# Variants of a minibinder against the SETD7 SET domain

The target is the SET domain of histone-lysine N-methyltransferase SETD7 from Halocynthia roretzi.

Target sequence: ELVYAAPSKIPNAGEGLYAKCDVDQDTVMAFYNGVRLKQDEVENRDWSQNSNTISLTDDIAIDVPEEYVSTDNYCASLGHKVNHSFDPNCRYDIYQHPRFGFIKCVRTIRGVSEGDELTVHYT

Starting binder sequence: SEKERLIRKLEKLADEAGKKLNKKRDWPLLKNVLQLRALYREKIENSDDPQYEYDEFERIIDEILRRA

Folding the sequences together gives this model.
């Protein structure tokens, strides 16, 4: 386990993910998995339901339902806890998981030190 | 009351921003809007200067939309 959740150092962002140790560039730190939905379904439902949604392809999104947002109930995937930065140290990336198939992950884009908050640029 | 009016304005602004971000598929930024709505709703309820808190919320939402 390379990450832990704690209050974000980013103002108004709630919780974030942090590195447990020093890691090199291109290290997979967390998975972003959940329920697959069609993009049309996501776009047509109430926008407030989409806070933990991410695009997988042009047609498919991955969603983490609200009842699974807590790490107590869904500790296999923590990617939804990563916060945004315009100067990030991570990116979302496609990952072929041996059990889950194609999902997204959080992967470092440079070296990261123990205790650094992991961030991505939301696009 | 003034606090109730400002909360209604906050909810309207959050809804407008959320719908715009949802259409653009900026769901992680949409998450920020939801977090800010909850935070500033509490700040307005508990503030001696609720107008200031609302003005800060509006400024932050405008910045998010500008960057999106």
């Amino acid at each position: 386990e390379l990450v832990y959740a704690a209050p974000s150092k980013i103002p108004n962002a709630g919780e974030g993910l942090y590195a447990k140790c020093d890691v090199d560039q291109d290290t997979v730190m967390a998975f972003y998995n959940g329920v697959r939905l069609k993009q049309d379904e996501v776009e047509n439902r109430d926008w407030s339901q989409n806070s933990n949604t991410i695009s997988l392809t042009d047609d498919i999104a991955i969603d983490v339902p609200e009842e699974y947002v807590s790490t107590d109930n869904y500790c296999a995937s923590l990617g939804h806890k990563v916060n945004h930065s315009f100067d990030p140290n991570c990116r979302y990336d496609i990952y072929q998981h041996p059990r889950f198939g194609f999902i997204k992950c959080v992967r470092t884009i440079r070296g990261v030190s123990e205790g650094d908050e992991l961030t991505v640029h939301y696009t | 009351s003034e606090k109730e009016r400002l909360i209604r304005k906050l909810e309207k602004l959050a809804d407008e921003a959320g719908k715009k971000l949802n259409k653009k598929r900026d769901w992680p930024l949409l998450k920020n809007v939801l977090q800010l709505r909850a935070l500033y709703r509490e700040k307005i309820e508990n503030s001696d200067d609720p107008q200031y808190e609302y003005d800060e919320f509006e400024r932050i939402i405008d910045e998010i939309l500008r960057r999106a």

All structures and outcomes described here are computational predictions about the interface, not measurements.

## L34Y/R67N

If the binder takes on L34Y/R67N, its engagement with the target is predicted to stay about the same. On helix 2, Tyr34 keeps the leucine's contacts with target Trp47 and Ser48 and adds Ser51, while Asn67 on helix 3 gives up the arginine's contact with target Phe86. These changes may be minor or may cancel. The starting design remains the current lead.

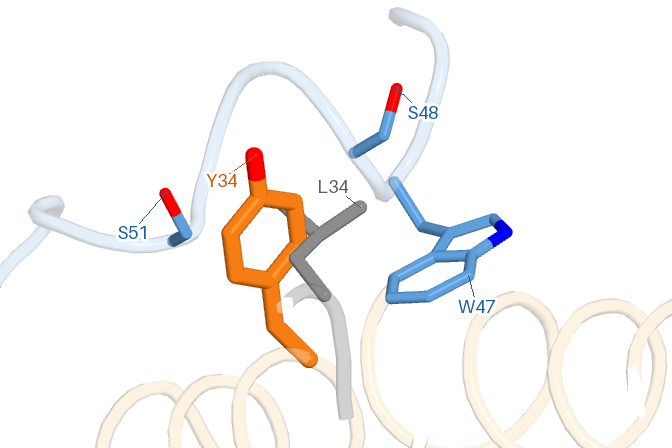
L34Y beside target Trp47, Ser48 and Ser51, with the old side chain gray, the new one orange and target residues blue. Here and below, any dashes link polar atoms that lie close in one sampled model; only those that persist from model to model count as bonds in the text.

## K31D/Q35L

Modeled together, K31D/Q35L appears to impair binding. In the current lead, Lys31 hydrogen-bonds to target Asn52 and the His80 backbone, and Gln35 to the target's Ala13 backbone. The variant cannot be placed reliably, so it is only an inference that reversing one charge and removing an amide disrupts these helix 2 bonds.

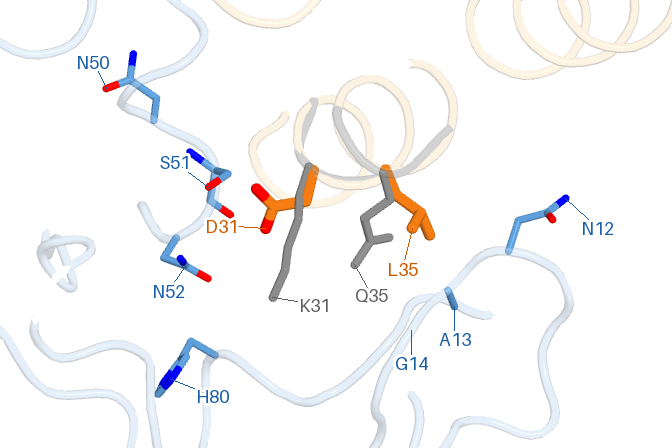
K31D/Q35L overlaid on the earlier design's pose, near target Ala13, Asn52 and His80.

## D26T

Predicted binding with D26T improves greatly. Asp26, in the loop before helix 2, only grazes target Thr123, whereas threonine rests against it. Binder Trp27 also trades its contact with target Ser55 for Ala61. A neutral, methyl-bearing side chain may fit here better than a carboxylate, although such small contact changes hardly explain the size of the gain. D26T is carried forward.

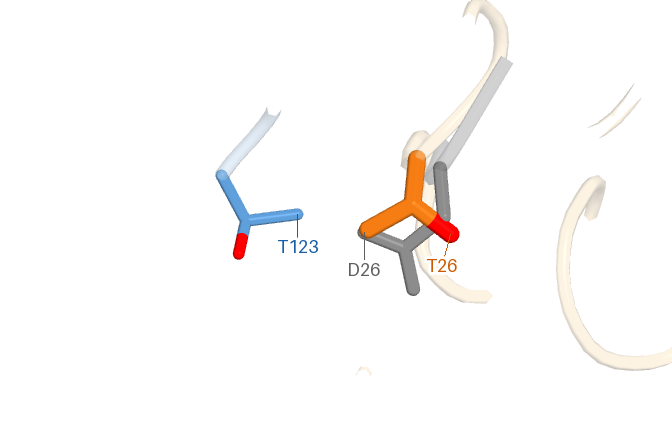
D26T beside target Thr123.

## P28V/K31Y

For P28V/K31Y, computed binding moves sharply downward. Pro28, early in helix 2, lies against target Ile54 and Tyr122 in the current lead, and Lys31 bonds to target Asn52 and the His80 backbone. No dependable arrangement emerges for the variant. Loss of either the proline's rigidity or the lysine's amine could be responsible.

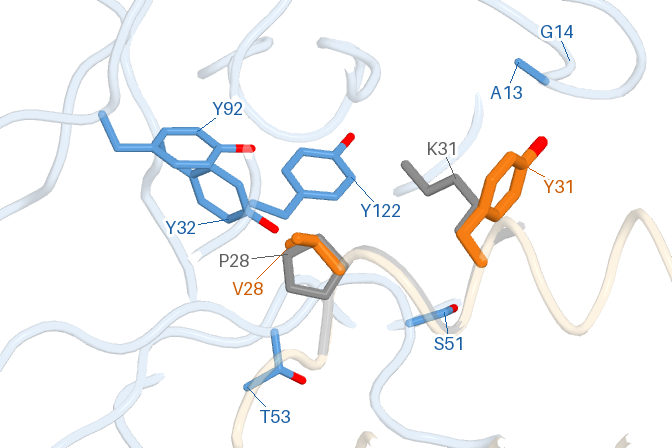
P28V/K31Y near target Ser51, Thr53, Tyr92 and Tyr122.

## N22K

The predicted change in binding for N22K is a large decrease. Asn22 on helix 1 sits against target Trp47 and hydrogen-bonds to Asn50 and the Glu43 backbone. With lysine, the binder's placement becomes uncertain. A short amide that both donates and accepts hydrogen bonds probably matches this site better than a long, charged chain.

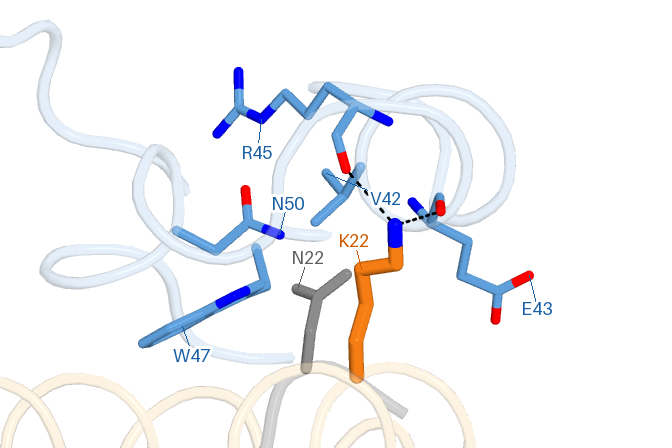
N22K among target Glu43, Trp47 and Asn50.

## N32Y

N32Y appears highly beneficial to modeled binding. Asn32 on helix 2 has no lasting contact with the target, but tyrosine lies against His84, Phe86 and Tyr122, an aromatic patch that plausibly rewards another ring. Among other shifts, binder Trp27 gains hydrogen bonds to target Gln39 and Ser55, and binder Leu29 loses contact with His84. N32Y joins D26T in the current lead.

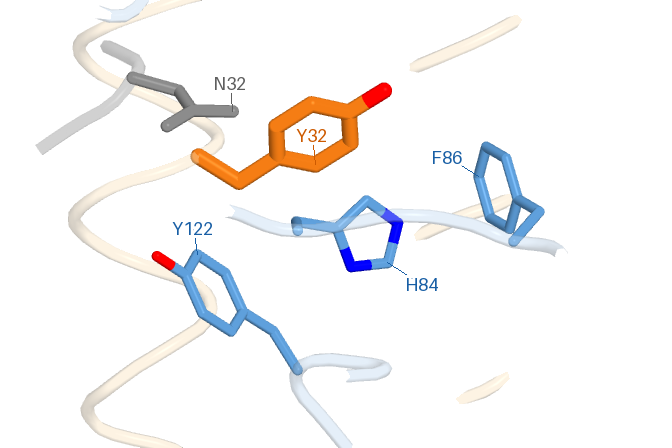
N32Y with target His84, Phe86 and Tyr122.

## W27Y

If the binder takes on W27Y, its engagement is expected to be roughly preserved. At the start of helix 2, tyrosine retains the tryptophan's hydrogen bond to target Gln39 and its packing with Val42, Thr53 and Ile54, but loses Glu43, Asn50 and Ser55. Binder Arg25 gains a bond to the target's Asp58 backbone. The smaller ring seems to cover the essential surface, but the current lead keeps Trp27.

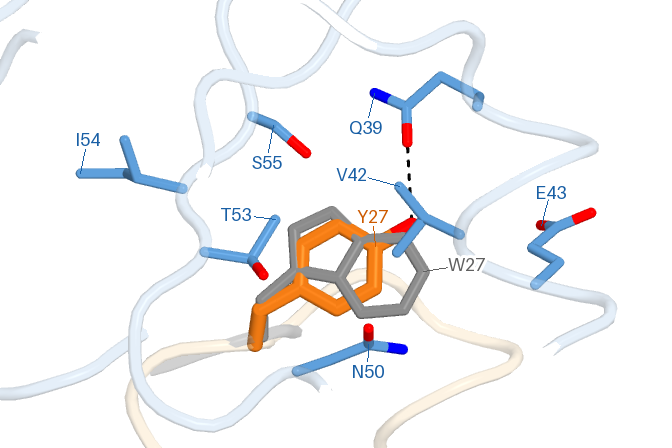
W27Y among target Gln39, Val42, Thr53, Ile54 and Ser55.

## W27R

When W27R is modeled, it appears to weaken binding. Arginine still reaches target Gln39, Val42 and Thr53 and forms a salt bridge with Glu43, but leaves Asn50, Ile54 and Ser55. Since tyrosine is tolerated, an aromatic face that reaches Ile54 may matter more than an added charge pair.

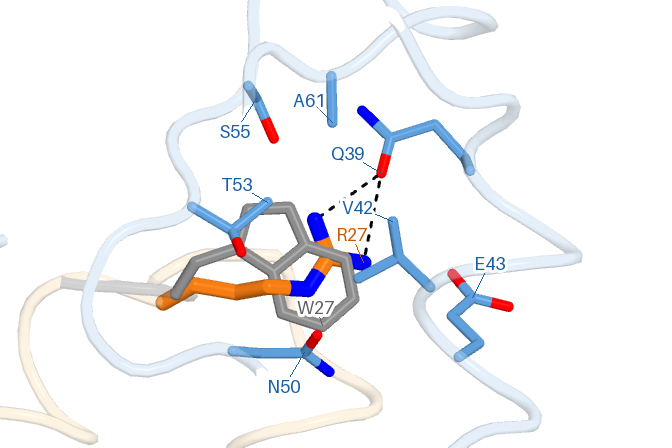
W27R among target Gln39, Val42, Glu43 and Thr53.

## L34K/R67Q

Computed binding with L34K/R67Q improves. Lys34 maintains the leucine's contact with target Trp47 and adds hydrogen bonds to Ser51 and the Ser48 backbone. Arg67 only brushes target Phe86 and His121, and Gln67 only the latter. Binder Leu30 gains contact with target Ser51, while Lys31 loses its bond to target Asn52.

Lysine's nonpolar stem and polar tip seem suited to a tryptophan flanked by serines, though neither mutation is tested alone. Both enter the current lead.

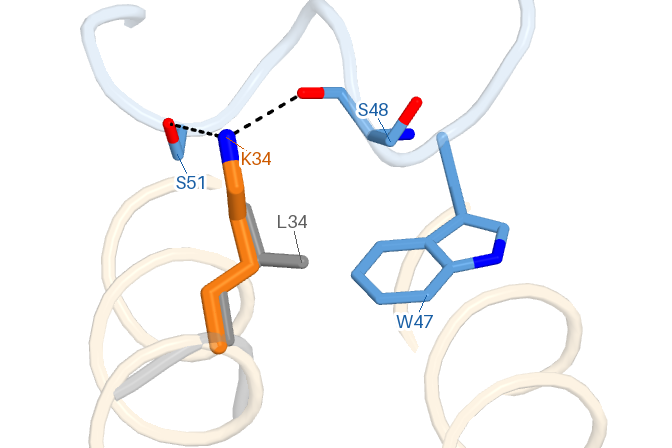
L34K beside target Trp47, Ser48 and Ser51.

## N22Q

With N22Q, the predicted direction of binding is downward. Glutamine keeps the asparagine's partners and adds a bond to the target's Arg45 backbone, while binder Leu30 loses contact with target Ser51. The contacts do not readily explain the decline. Taken with N22K, it suggests that longer side chains fit poorly at position 22.

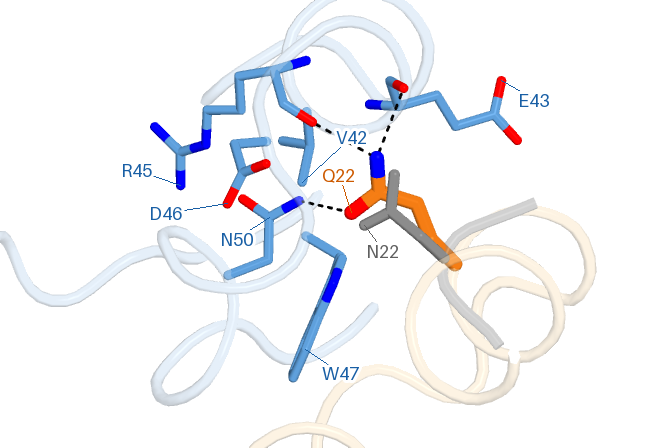
N22Q among target Glu43, Arg45, Trp47 and Asn50.

## G18A/Y32A

The computed change for G18A/Y32A is a steep decrease in binding. Ala18 on helix 1 meets target Trp47 more fully than glycine does, but Ala32 loses target His84 and Phe86 and scarcely reaches Tyr122. Given the effect of N32Y alone, removal of the ring is the likelier cause, although G18A may contribute.

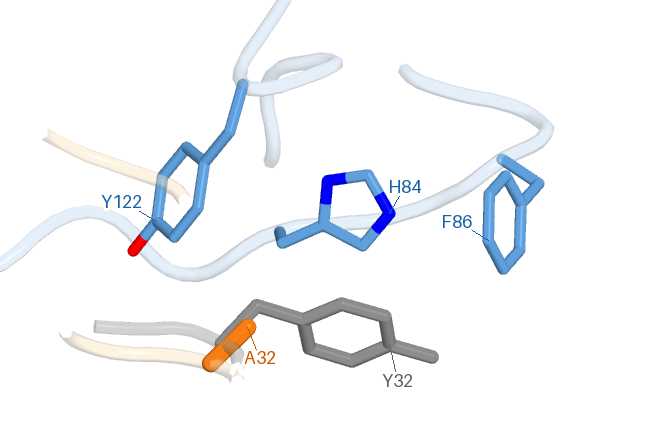
Y32A with target His84, Phe86 and Tyr122.

## W27Y/A38S

W27Y/A38S appears largely inconsequential for predicted binding. Tyr27 again holds target Gln39, Val42, Thr53 and Ile54. Farther along helix 2, Ser38 hydrogen-bonds to target Asn12, where alanine simply rests against it. Both look like even exchanges, and neither is carried forward.

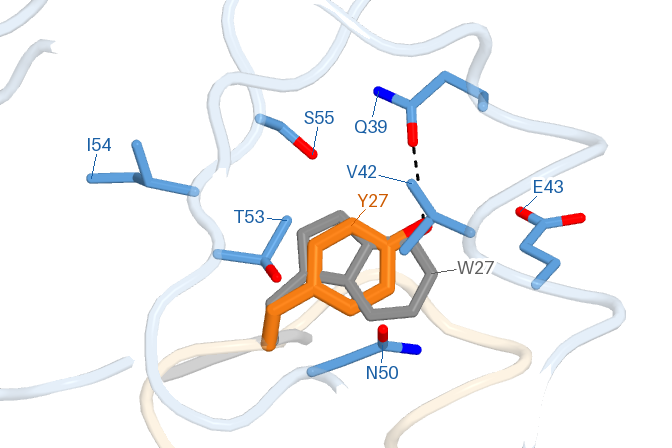
W27Y near target Gln39, Val42, Thr53 and Ile54.

## Y32H/K34R

If the binder takes on Y32H/K34R, its engagement is predicted to suffer. His32 keeps target His84 and Tyr122 but loses Phe86. Arg34 reproduces the lysine's contacts and adds a salt bridge with target Glu66. Poorer coverage of the aromatic patch may outweigh that bridge, but the effects cannot be separated.

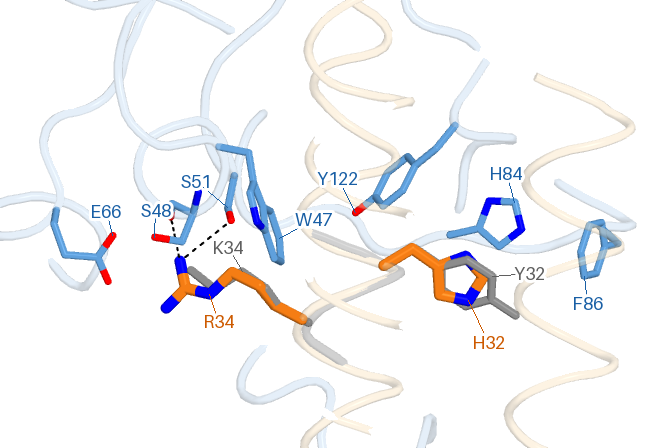
Y32H/K34R with target Trp47, Glu66, His84, Phe86 and Tyr122.

## L30F

As modeled, L30F appears to impair binding severely. Leu30 on helix 2 nestles against target Trp47, Asn50 and Ser51, whereas phenylalanine misses Ser51. Binder Trp27 also loses its packing with target Ser55, and binder Val33 with target Trp47. The bulkier, rigid ring probably keeps its neighbors from seating closely.

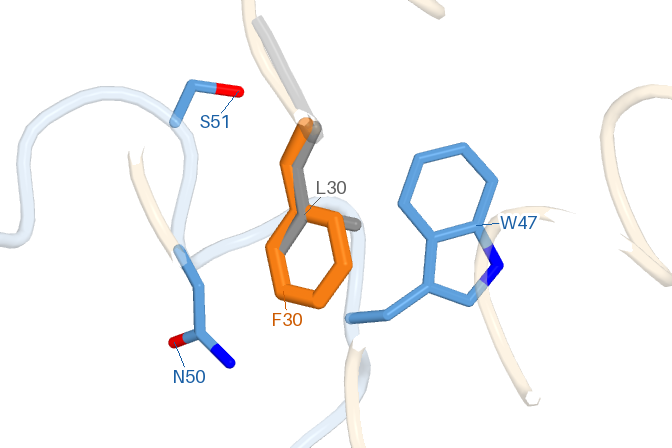
L30F beside target Trp47, Asn50 and Ser51.

## R25Q/K31A

Predicted binding with R25Q/K31A worsens markedly. In the loop, Gln25 replaces the arginine's salt bridge to target Glu43 with a hydrogen bond and loses Gln39. Ala31 still touches target Ser51 and Tyr122 but lacks the lysine's bond to the His80 backbone. Binder Trp27 also loses its hydrogen bonds. Either basic residue, or both, may help anchor the binder.

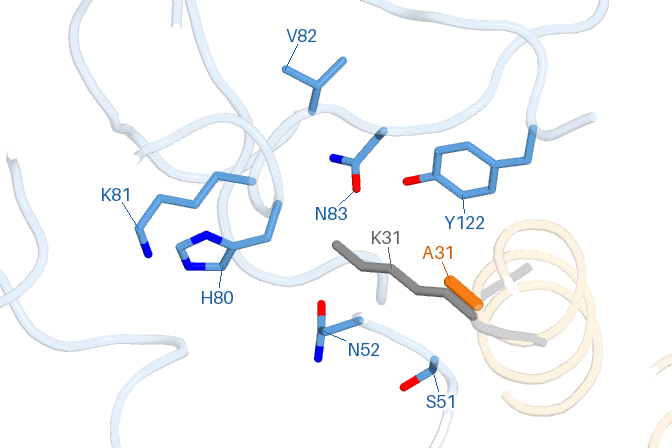
K31A near target Ser51, Asn52, His80 and Tyr122.

## P28L/K34L

For P28L/K34L, modeled binding moves strongly downward. Leu28 adds target Thr53 and Ile54 to the proline's contacts with Tyr92 and Tyr122, while neighboring Trp27 loses target Glu43, Ile54 and its bond to Gln39. Leu34 keeps target Trp47 but forfeits the bonds to Ser48 and Ser51. Crowding of Trp27 and the missing amine may both contribute.

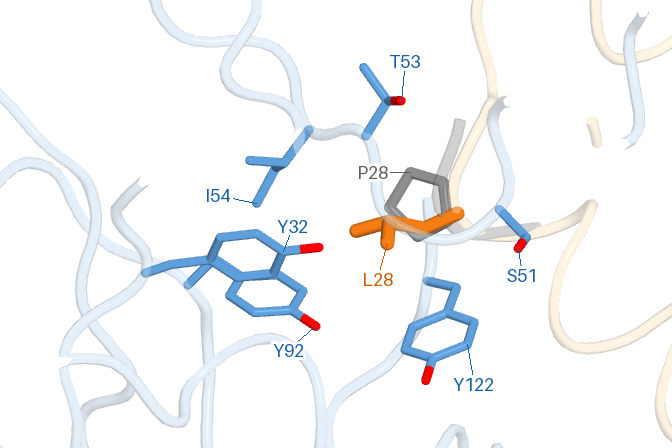
P28L among target Thr53, Ile54, Tyr92 and Tyr122.

## D26T/N32Y/L34K/R67Q

The best design of the series carries D26T/N32Y/L34K/R67Q. It is predicted to bind far better than the starting design, and its interface is modeled with confidence.

Final binder sequence: SEKERLIRKLEKLADEAGKKLNKKRTWPLLKYVKQLRALYREKIENSDDPQYEYDEFERIIDEILRQA

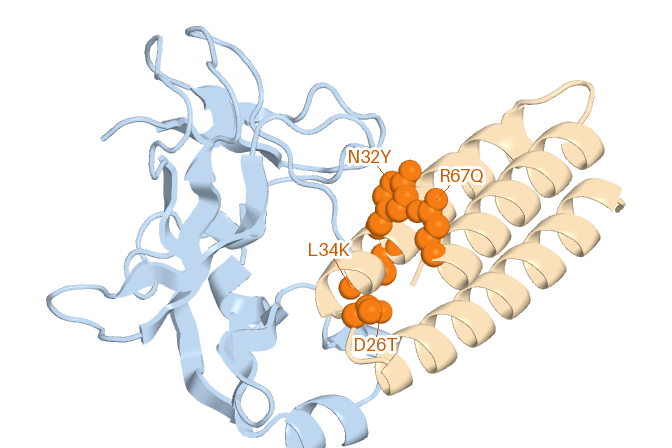
The final complex, with the target pale blue, the binder pale orange and the side chains changed by D26T/N32Y/L34K/R67Q as orange spheres.

The predictions favor an interface carried by helix 2, the preceding loop and the end of helix 1. They reward tyrosine at binder position 32, against target His84, Phe86 and Tyr122, and tryptophan or tyrosine at 27, against target Val42, Thr53 and Ile54. Threonine is preferred to aspartate at 26. Around target Trp47, they favor a short amide at 22, leucine at 30 and probably lysine at 34. Binder Arg25, Pro28 and Lys31 seem worth keeping, although that evidence comes only from paired mutations.

The predictions argue against longer side chains at 22, arginine at 27, phenylalanine at 30 and smaller residues at 32. Added contacts, even salt bridges, are no assurance of stronger predicted binding when existing packing is lost.